Designing an antibody against a DUF3775 protein

An aspartate on a loop, met by serine, arginine, isoleucine and tyrosine from the antibody, distinguishes this site on a DUF3775 domain-containing protein from Pseudoalteromonas. Nearby helices offer glutamates, leucines and phenylalanines. All structures and outcomes here are computed, not measured.

Target: MNKQQALAEFVTFGPHKAQALNILLSDNSAVSLAISKAMLSVVLAKYLSGEIDEDELENWAGFVELRDEVDCTLIEDYLYALNNPELMGGINLDSIGNMLKLIKG

Starting antibody Fv: VH: EVQLVESGGGLVKPGGSLKLSCAASGFTFSDYSMSWVRQTPEKRLELVAHIRSIRGRTYYPDTVKGRFTISRDNAKNTLYLQMSSLKSEDTAMYYCTRVKPTVYAMDYWGQGTTLTVSS VL: DIVMTQSHKFMSTSVGDRVSITCKASQDLDLFLAWYQQRPGQSPKLLIYSAKYRYTGVPDRFTGSGSGTDFTFTISSVQAEDLAVYYCQQSRKFPLTFGGGTKLEIK

Predicted starting complex, target first:
Amino acid sequence: MNKQQALAEFVTFGPHKAQALNILLSDNSAVSLAISKAMLSVVLAKYLSGEIDEDELENWAGFVELRDEVDCTLIEDYLYALNNPELMGGINLDSIGNMLKLIKG
Amino acid sequence: EVQLVESGGGLVKPGGSLKLSCAASGFTFSDYSMSWVRQTPEKRLELVAHIRSIRGRTYYPDTVKGRFTISRDNAKNTLYLQMSSLKSEDTAMYYCTRVKPTVYAMDYWGQGTTLTVSS
Amino acid sequence: DIVMTQSHKFMSTSVGDRVSITCKASQDLDLFLAWYQQRPGQSPKLLIYSAKYRYTGVPDRFTGSGSGTDFTFTISSVQAEDLAVYYCQQSRKFPLTFGGGTKLEIK
């Protein structure tokens, strides 16, 4: 798994996310990834199914917001809400379910 | 050789303004996120402004939000910190720092420039 | 904000000794932790990133370990030039925050 593949694996909570994180933190190669609405939908669905918890979703939002190799322009408003969860009444099944409905339109 | 050289520090009265500059060389400036980190007289380190390489988005801790503005000029390889409404608590050595991608550690620091806020 | 605590403000050691400096985070950092050295009169210098990786040119006597909330920085055999203040810094969440520093003095 190269660094580009590791970035995609980590930000989608893929089955090899732990290996992916170690590659991301050790490899100095330049990489770039734009977070699509589809990728955000995968992450939100994993929260709704219980595969990831509230802390993991919050940490994900903080990670993608700050990192230079990640372009969040396409999901900017959703990411703002995830990093300011009081604006949604917290991160819970209702607020994330509503966010997913808005993405799907 | 990566170099970061800060300038513009000095003595300012409370409520005053000052603009710091940082001249960068030895790397592709536009590829890197940059930060200003200050060191207080008590030797405490505090990030006061951050600017991303991508689209130049800026970030500030609450202690300086609304008073400090970070900016960059990629054509001149220069980072700036505009400070206003200065308080005695802003007295510090101000370092220009380069941010290592992904890990977000500051891998290069300038020599620093001193701001003293005193009446 | 994530609070970074270095419980020892001051440590005294001798050349050749092994010394460990600890850093505790108020929240889980995973591996998003760096260590800096600041020698007297100098700017901070990055030694360790991602909890355990030495930055380029850093001697192998400097090591880092830990994950989550508890981190350790170790000098395996202290040299005279290691007289400095050592800071940890988290990069998990903005604002990036630093520990209060641990001053290492050489007897």
């Amino acid at each position: 798994m190269n660094k580009q593949q590791a970035l995609a694996e980590f930000v989608t909570f893929g089955p090899h996310k732990a290996q992916a994180l170690n590659i991301l933190l050790s490899d100095n190669s330049a990489v770039s990834l734009a977070i699509s609405k589809a990728m955000l939908s995968v992450v939100l669905a994993k929260y709704l199914s219980g595969e990831i918890d509230e802390d993991e979703l919050e940490n994900w939002a903080g990670f993608v917001e700050l990192r230079d190799e990640v372009d969040c322009t396409l999901i900017e408003d959703y990411l703002y809400a995830l990093n300011n969860p009081e604006l949604m009444g917290g991160i819970n099944l209702d607020s994330i379910g509503n966010m997913l409905k808005l993405i799907k339109g | 050789e990566v170099q970061l050289v800060e300038s513009g520090g000095g003595l300012v009265k409370p409520g005053g303004s000052l603009k710091l500059s940082c001249a960068a060389s030895g790397f592709t400036f536009s590829d890197y996120s940059m930060s200003w980190v200050r060191q207080t007289p008590e030797k405490r380190l505090e990030l006061v402004a951050h600017i991303r390489s991508i689209r130049g988005r800026t970030y500030y801790p609450d202690t300086v939000k609304g008073r400090f503005t970070i900016s960059r000029d990629n054509a001149k390889n220069t980072l700036y910190l505009q400070m206003s409404s200065l308080k005695s608590e802003d007295t510090a050595m101000y370092y220009c720092t380069r941010v290592k991608p992904t890990v977000y550690a500051m891998d290069y620091w300038g020599q620093g420039t001193t701001l003293t806020v005193s009446s | 904000d994530i609070v970074m605590t270095q419980s020892h403000k001051f440590m005294s050691t001798s050349v050749g000794d092994r010394v460990s400096i600890t850093c505790k985070a108020s929240q889980d950092l995973d591996l998003f932790l760096a260590w800096y050295q600041q020698r007297p009169g100098q700017s901070p210098k990055l030694l360790i990133y991602s909890a355990k990786y030495r930055y380029t040119g850093v001697p192998d006597r400097f090591t880092g370990s830990g994950s989550g909330t508890d981190f350790t920085f170790t000098i395996s055999s202290v040299q005279a030039e290691d007289l400095a203040v050592y800071y940890c810094q988290q990069s998990r969440k903005f604002p990036l925050t630093f520990g209060g520093g641990t001053k290492l003095e050489i007897k």

Antibody residues are marked HC (heavy chain) or LC (light chain) and numbered sequentially along each chain. Unmarked residues are the target's. Each candidate is compared with its parent, the best design so far.

Is HC Pro101 to Leu a gain-of-affinity substitution?

Result: No, predicted affinity falls sharply, and no reliable complex emerges. This CDR-H3 proline only grazes Glu69, so contacts do not explain the loss. Its rigid ring may shape the loop.

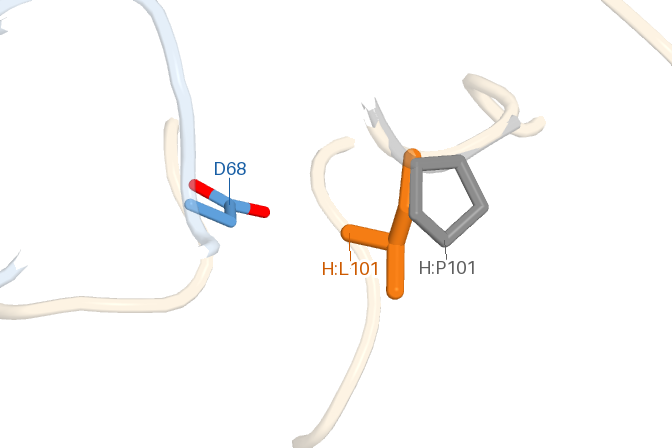
HC Pro101 to Leu near Asp68, with the old side chain gray, the new one orange and the target blue. These views use one predicted model apiece and draw its polar contacts as dashes; a bond that most other predictions lack is treated as absent in the text.

Do HC Arg52 to Lys, HC Arg55 to His, HC Lys100 to Asn and HC Thr102 to Phe make the antibody stick better?

Result: No, predicted binding is much worse. The original residues form a salt bridge with Asp68 and hydrogen bonds to partners including Thr73, Asn28 and Glu69. The candidate cannot be placed confidently, and no single substitution can be blamed.

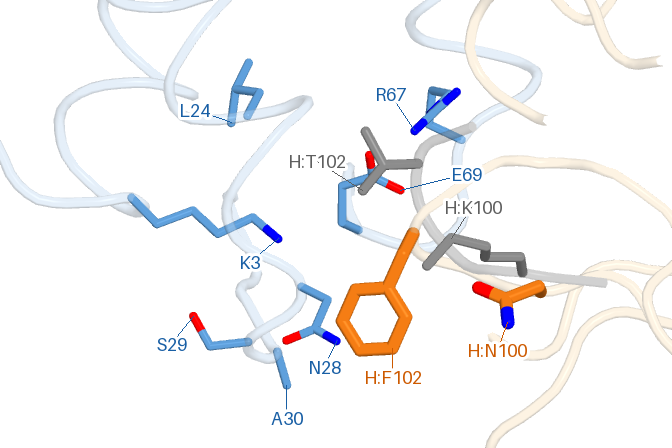
HC Thr102 to Phe and HC Lys100 to Asn, with Leu24, Asn28, Arg67 and Glu69.

How would you summarise the effect of HC Ser33 to His, HC Arg52 to Trp, LC Phe32 to Leu and LC Leu96 to Asn?

Result: Greatly reduced predicted binding, with no dependable structure. In the parent, both HC residues engage Asp68, while LC Phe32 lies against Leu21, Leu25 and Phe63. Polar and hydrophobic contacts may suffer together.

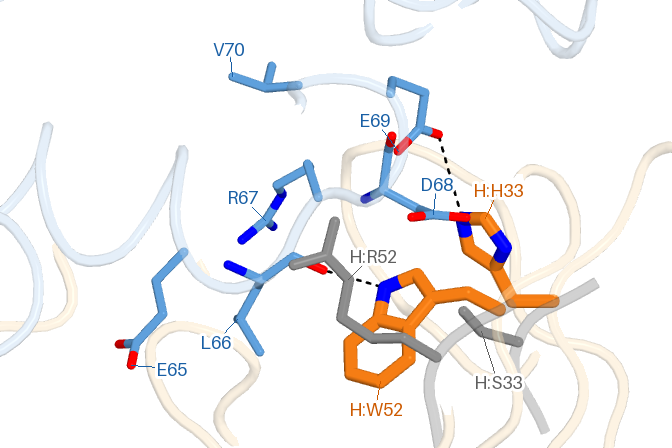
HC Arg52 to Trp and HC Ser33 to His beside Glu65 through Val70.

Gain, loss or no change from HC Thr102 to Phe alone?

Result: Essentially no predicted change. The CDR-H3 threonine's side-chain hydrogen bonds to Lys3 and Glu69 give way to a ring reaching Leu25 and Phe63 as well as Leu24. Neighbouring HC Val103 leaves Leu25. The exchange appears to balance, and the parent stays.

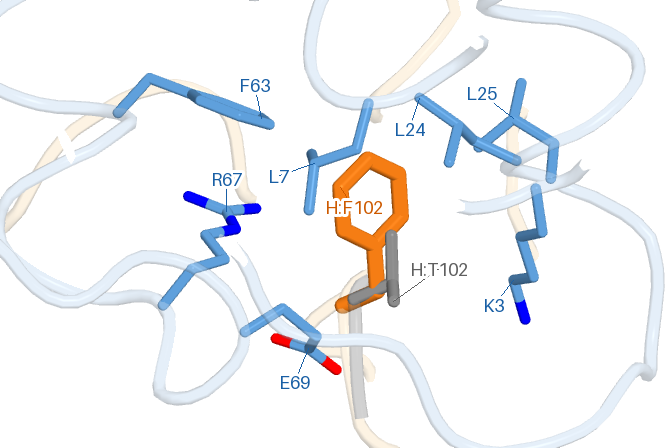
HC Thr102 to Phe among Lys3, Leu24, Leu25, Phe63 and Glu69.

Does LC Lys93 to Leu raise affinity?

Result: No, modelled affinity is about the same. This CDR-L3 lysine has no lasting contact, whereas leucine rests on Asn59 and Phe63. However, HC Tyr59 loses its hold on Glu65, perhaps cancelling the benefit. The substitution is not kept.

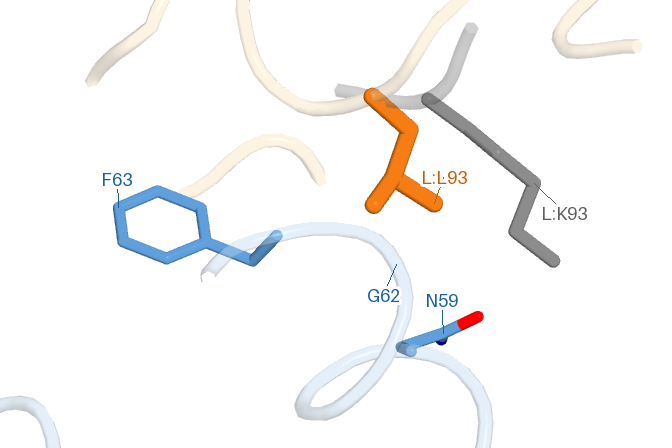
LC Lys93 to Leu beside Asn59, Gly62 and Phe63.

In your view, does LC Ser50 to Arg tighten binding?

Result: No, binding is predicted to be far worse, and the antibody's placement becomes uncertain. The small CDR-L2 serine sits against Leu25 and hydrogen-bonds to its backbone. A long, charged side chain probably fits poorly there.

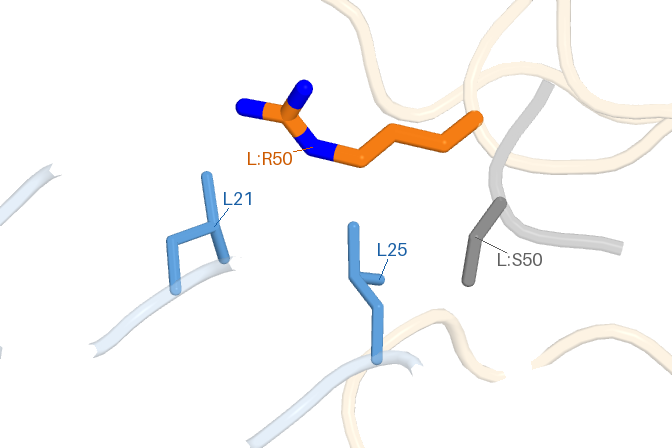
LC Ser50 to Arg near Leu21 and Leu25.

What is the binding consequence of HC Ser33 to Gly, HC Ile54 to Thr, HC Pro101 to Gly and LC Ser91 to Glu?

Result: Much weaker computed binding, without a credible complex. In the parent, HC Ser33 and HC Ile54 meet Asp68, and the LC Ser91 backbone bonds to Arg67. The glycines may loosen the loops, but the effects cannot be separated.

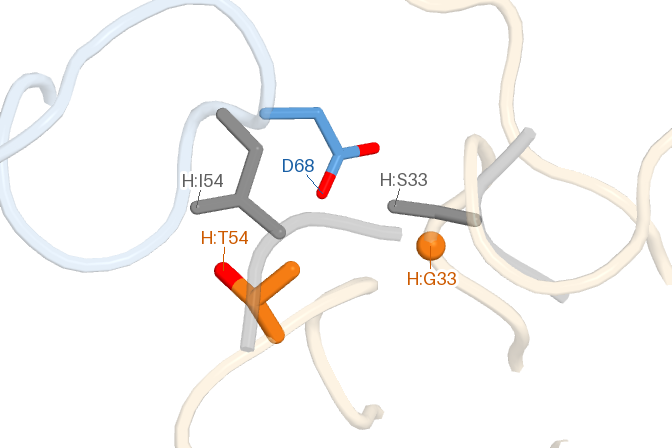
HC Ser33 to Gly and HC Ile54 to Thr around Asp68.

Gain, loss or no change from HC Ser33 to Pro, HC Tyr59 to Phe, LC Asp30 to Pro and LC Ser50 to Asn?

Result: No appreciable predicted change, so the parent stays. Hydrogen bonds from these positions to Asp68, Glu65 and Leu25 disappear. Yet HC Pro33 still touches Asp68, HC Phe59 meets Leu66, LC Pro30 meets Asn59 and LC Asn50 stays on Leu25. New bonds from CDR-H2 to Asp68 may compensate.

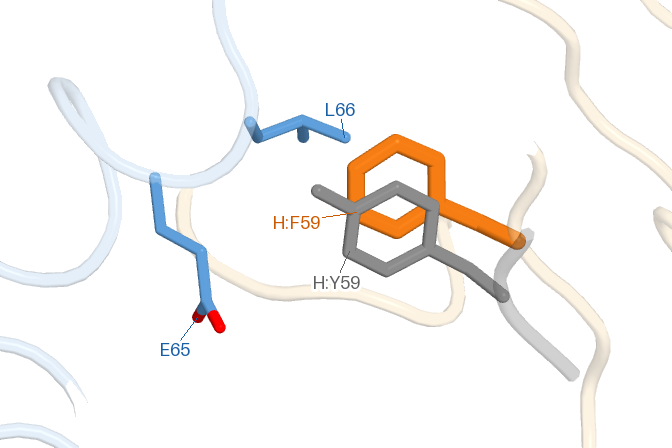
HC Tyr59 to Phe beside Glu65 and Leu66.

Are HC Arg57 to His and LC Phe94 to Leu a gain-of-affinity pair?

Result: No, they reduce predicted affinity. The CDR-H2 arginine forms salt bridges with Glu65 and Glu76, while the shorter, mostly neutral histidine scarcely reaches Glu76. HC Tyr59 also releases Glu65, though LC Leu94 keeps the Leu66 contact. Lost charge pairing is a plausible cause, but is not isolated.

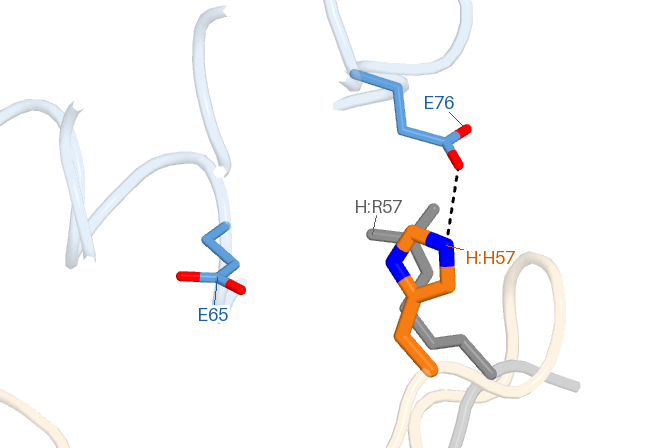
HC Arg57 to His with Glu65 and Glu76.

Would the antibody hold on better with HC Ser53 to Glu, HC Tyr104 to Ala, LC Ser50 to Lys and LC Leu96 to Ile?

Result: No, modelled binding is far worse, with no trustworthy arrangement. Alanine removes a ring that lies on Leu66 and Arg67, glutamate brings like charge near Asp68, and lysine may crowd Leu25. Any of these could contribute.

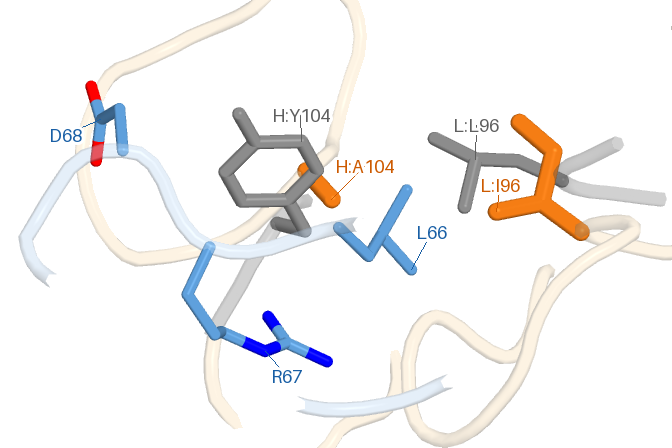
HC Tyr104 to Ala and LC Leu96 to Ile near Leu66, Arg67 and Asp68.

How would you sum up HC Tyr104 to Val with LC Ser50 to Glu?

Result: Reduced predicted binding. Valine still touches Leu66 and Arg67 but lacks the tyrosine's hydrogen bonds to Asp68 and the Leu66 backbone. Glutamate loses the serine's bond to the Leu25 backbone, and neighbouring packing on Leu24 and Leu25 thins. Either substitution could be responsible.

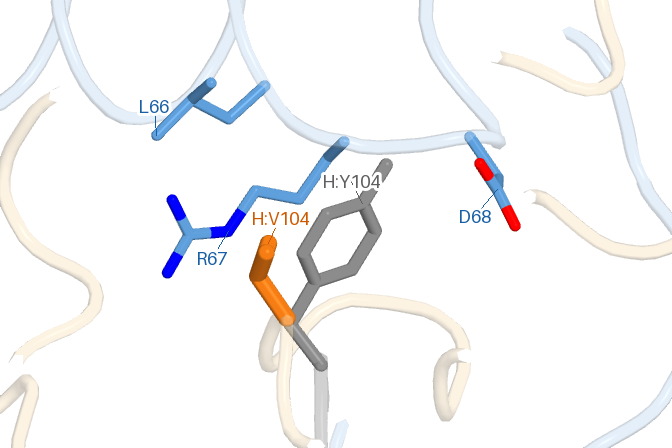
HC Tyr104 to Val beside Leu66, Arg67 and Asp68.

Gain, loss or no change from HC Thr102 to Phe with LC Arg92 to Phe?

Result: A predicted gain, and this becomes the parent. HC Phe102 again trades polar contacts for broader hydrophobic packing. In CDR-L3, where arginine touches only Asn59, LC Phe92 adds Phe63 and a backbone hydrogen bond to Arg67. Since HC Phe102 alone is neutral, the gain seems to need LC Phe92, by itself or in partnership.

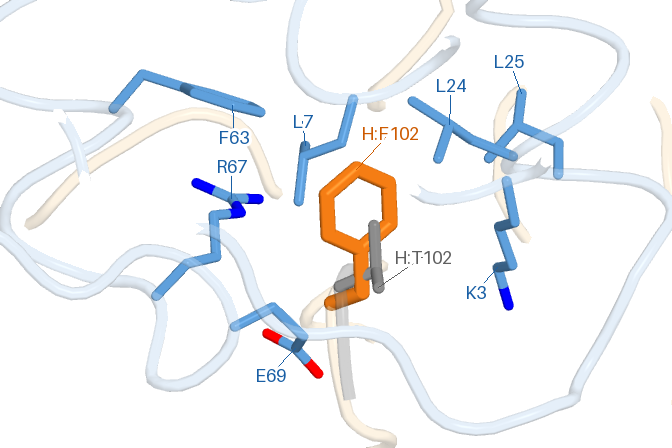
HC Thr102 to Phe with Leu7, Leu24, Leu25, Phe63 and Arg67.

On this parent, is LC Lys93 to Leu a gain-of-affinity substitution?

Result: Yes, predicted affinity improves greatly, and the leucine is carried forward. Here lysine hydrogen-bonds to Asn59 and touches Gly62, while leucine lies against both and reaches Phe63. HC Arg52 and LC Phe94 also gain contact with Leu66. The same substitution is neutral in the starting design, so the added phenylalanines may let it complete a hydrophobic cluster.

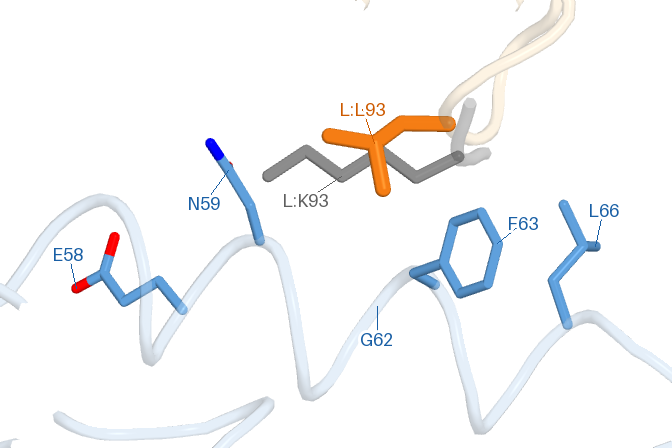
LC Lys93 to Leu among Glu58, Asn59, Gly62, Phe63 and Leu66.

Do you expect tighter binding from HC Arg57 to His, HC Phe102 to Tyr, LC Tyr49 to Leu and LC Leu93 to Gly?

Result: No, computed binding is much worse, and no convincing complex forms. Histidine may forfeit the Glu65 salt bridge, tyrosine adds a hydroxyl among leucines, and glycine removes a side chain from the Phe63 cluster. The framework residue LC Tyr49 only brushes Leu25 and Asn28. Their individual shares are unknown.

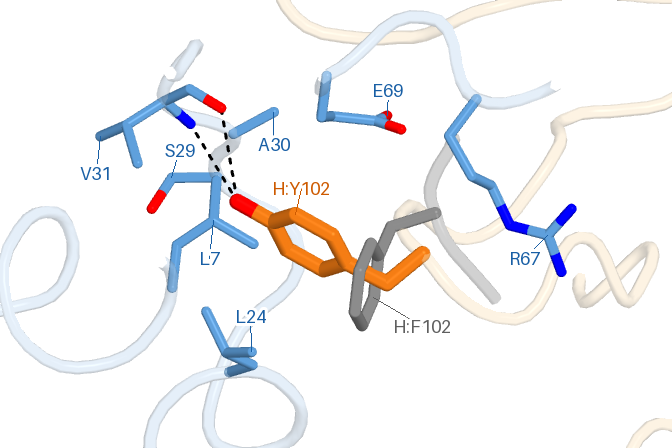
HC Phe102 to Tyr near Leu7, Leu24, Arg67 and Glu69.

What happens to binding with HC Arg52 to Lys, HC Ser53 to Val, HC Ile54 to Val and LC Asp30 to Leu?

Result: Enhanced predicted binding, and all are kept. HC Lys52 gives up the Asp68 salt bridge but bonds to the backbones of Glu65 and Leu66. Both valines press against Asp68 and hydrogen-bond to it through their backbones, while HC Arg55 gains a salt bridge with Glu76. In CDR-L1, leucine replaces a charge beside Leu21 and also reaches Phe10, plausibly suiting that oily surface. The credit belongs to the group.

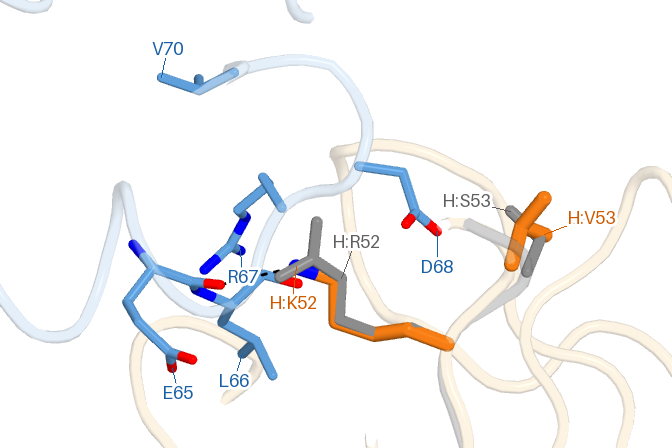
HC Arg52 to Lys and HC Ser53 to Val with Glu65, Leu66, Arg67, Asp68 and Val70.

This candidate is the best overall, predicted to bind far better than the start: VH: EVQLVESGGGLVKPGGSLKLSCAASGFTFSDYSMSWVRQTPEKRLELVAHIKVVRGRTYYPDTVKGRFTISRDNAKNTLYLQMSSLKSEDTAMYYCTRVKPFVYAMDYWGQGTTLTVSS VL: DIVMTQSHKFMSTSVGDRVSITCKASQDLLLFLAWYQQRPGQSPKLLIYSAKYRYTGVPDRFTGSGSGTDFTFTISSVQAEDLAVYYCQQSFLFPLTFGGGTKLEIK

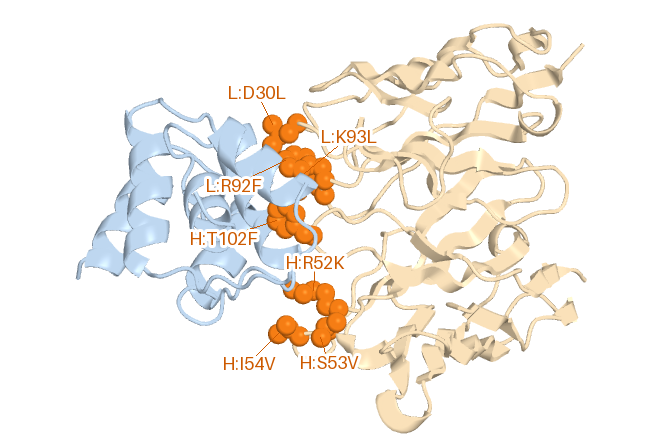
The final complex, with the target pale blue, the antibody pale orange and side chains that differ from the start as orange spheres.

What, then, does this target want? The predictions favor hydrophobic side chains working together around Phe63: phenylalanines at HC 102, LC 32 and LC 92, with leucine at LC 93. In the best design, LC Leu30 and LC Leu31 extend that cover across Phe10, Leu21 and Leu25.

Around Asp68, they favor close packing and hydrogen bonds, supplied by HC Ser33 and HC 52 to 54, and a salt bridge there is dispensable. HC Arg55 and HC Arg57 pair with Glu76 and Glu65, while HC Tyr104 holds Leu66 and Arg67.

The predictions argue against replacing HC Pro101 or putting a long, charged residue at LC 50. Less certainly, because those substitutions come in groups, they also disfavor shrinking HC Tyr104 or removing the charge at HC 57.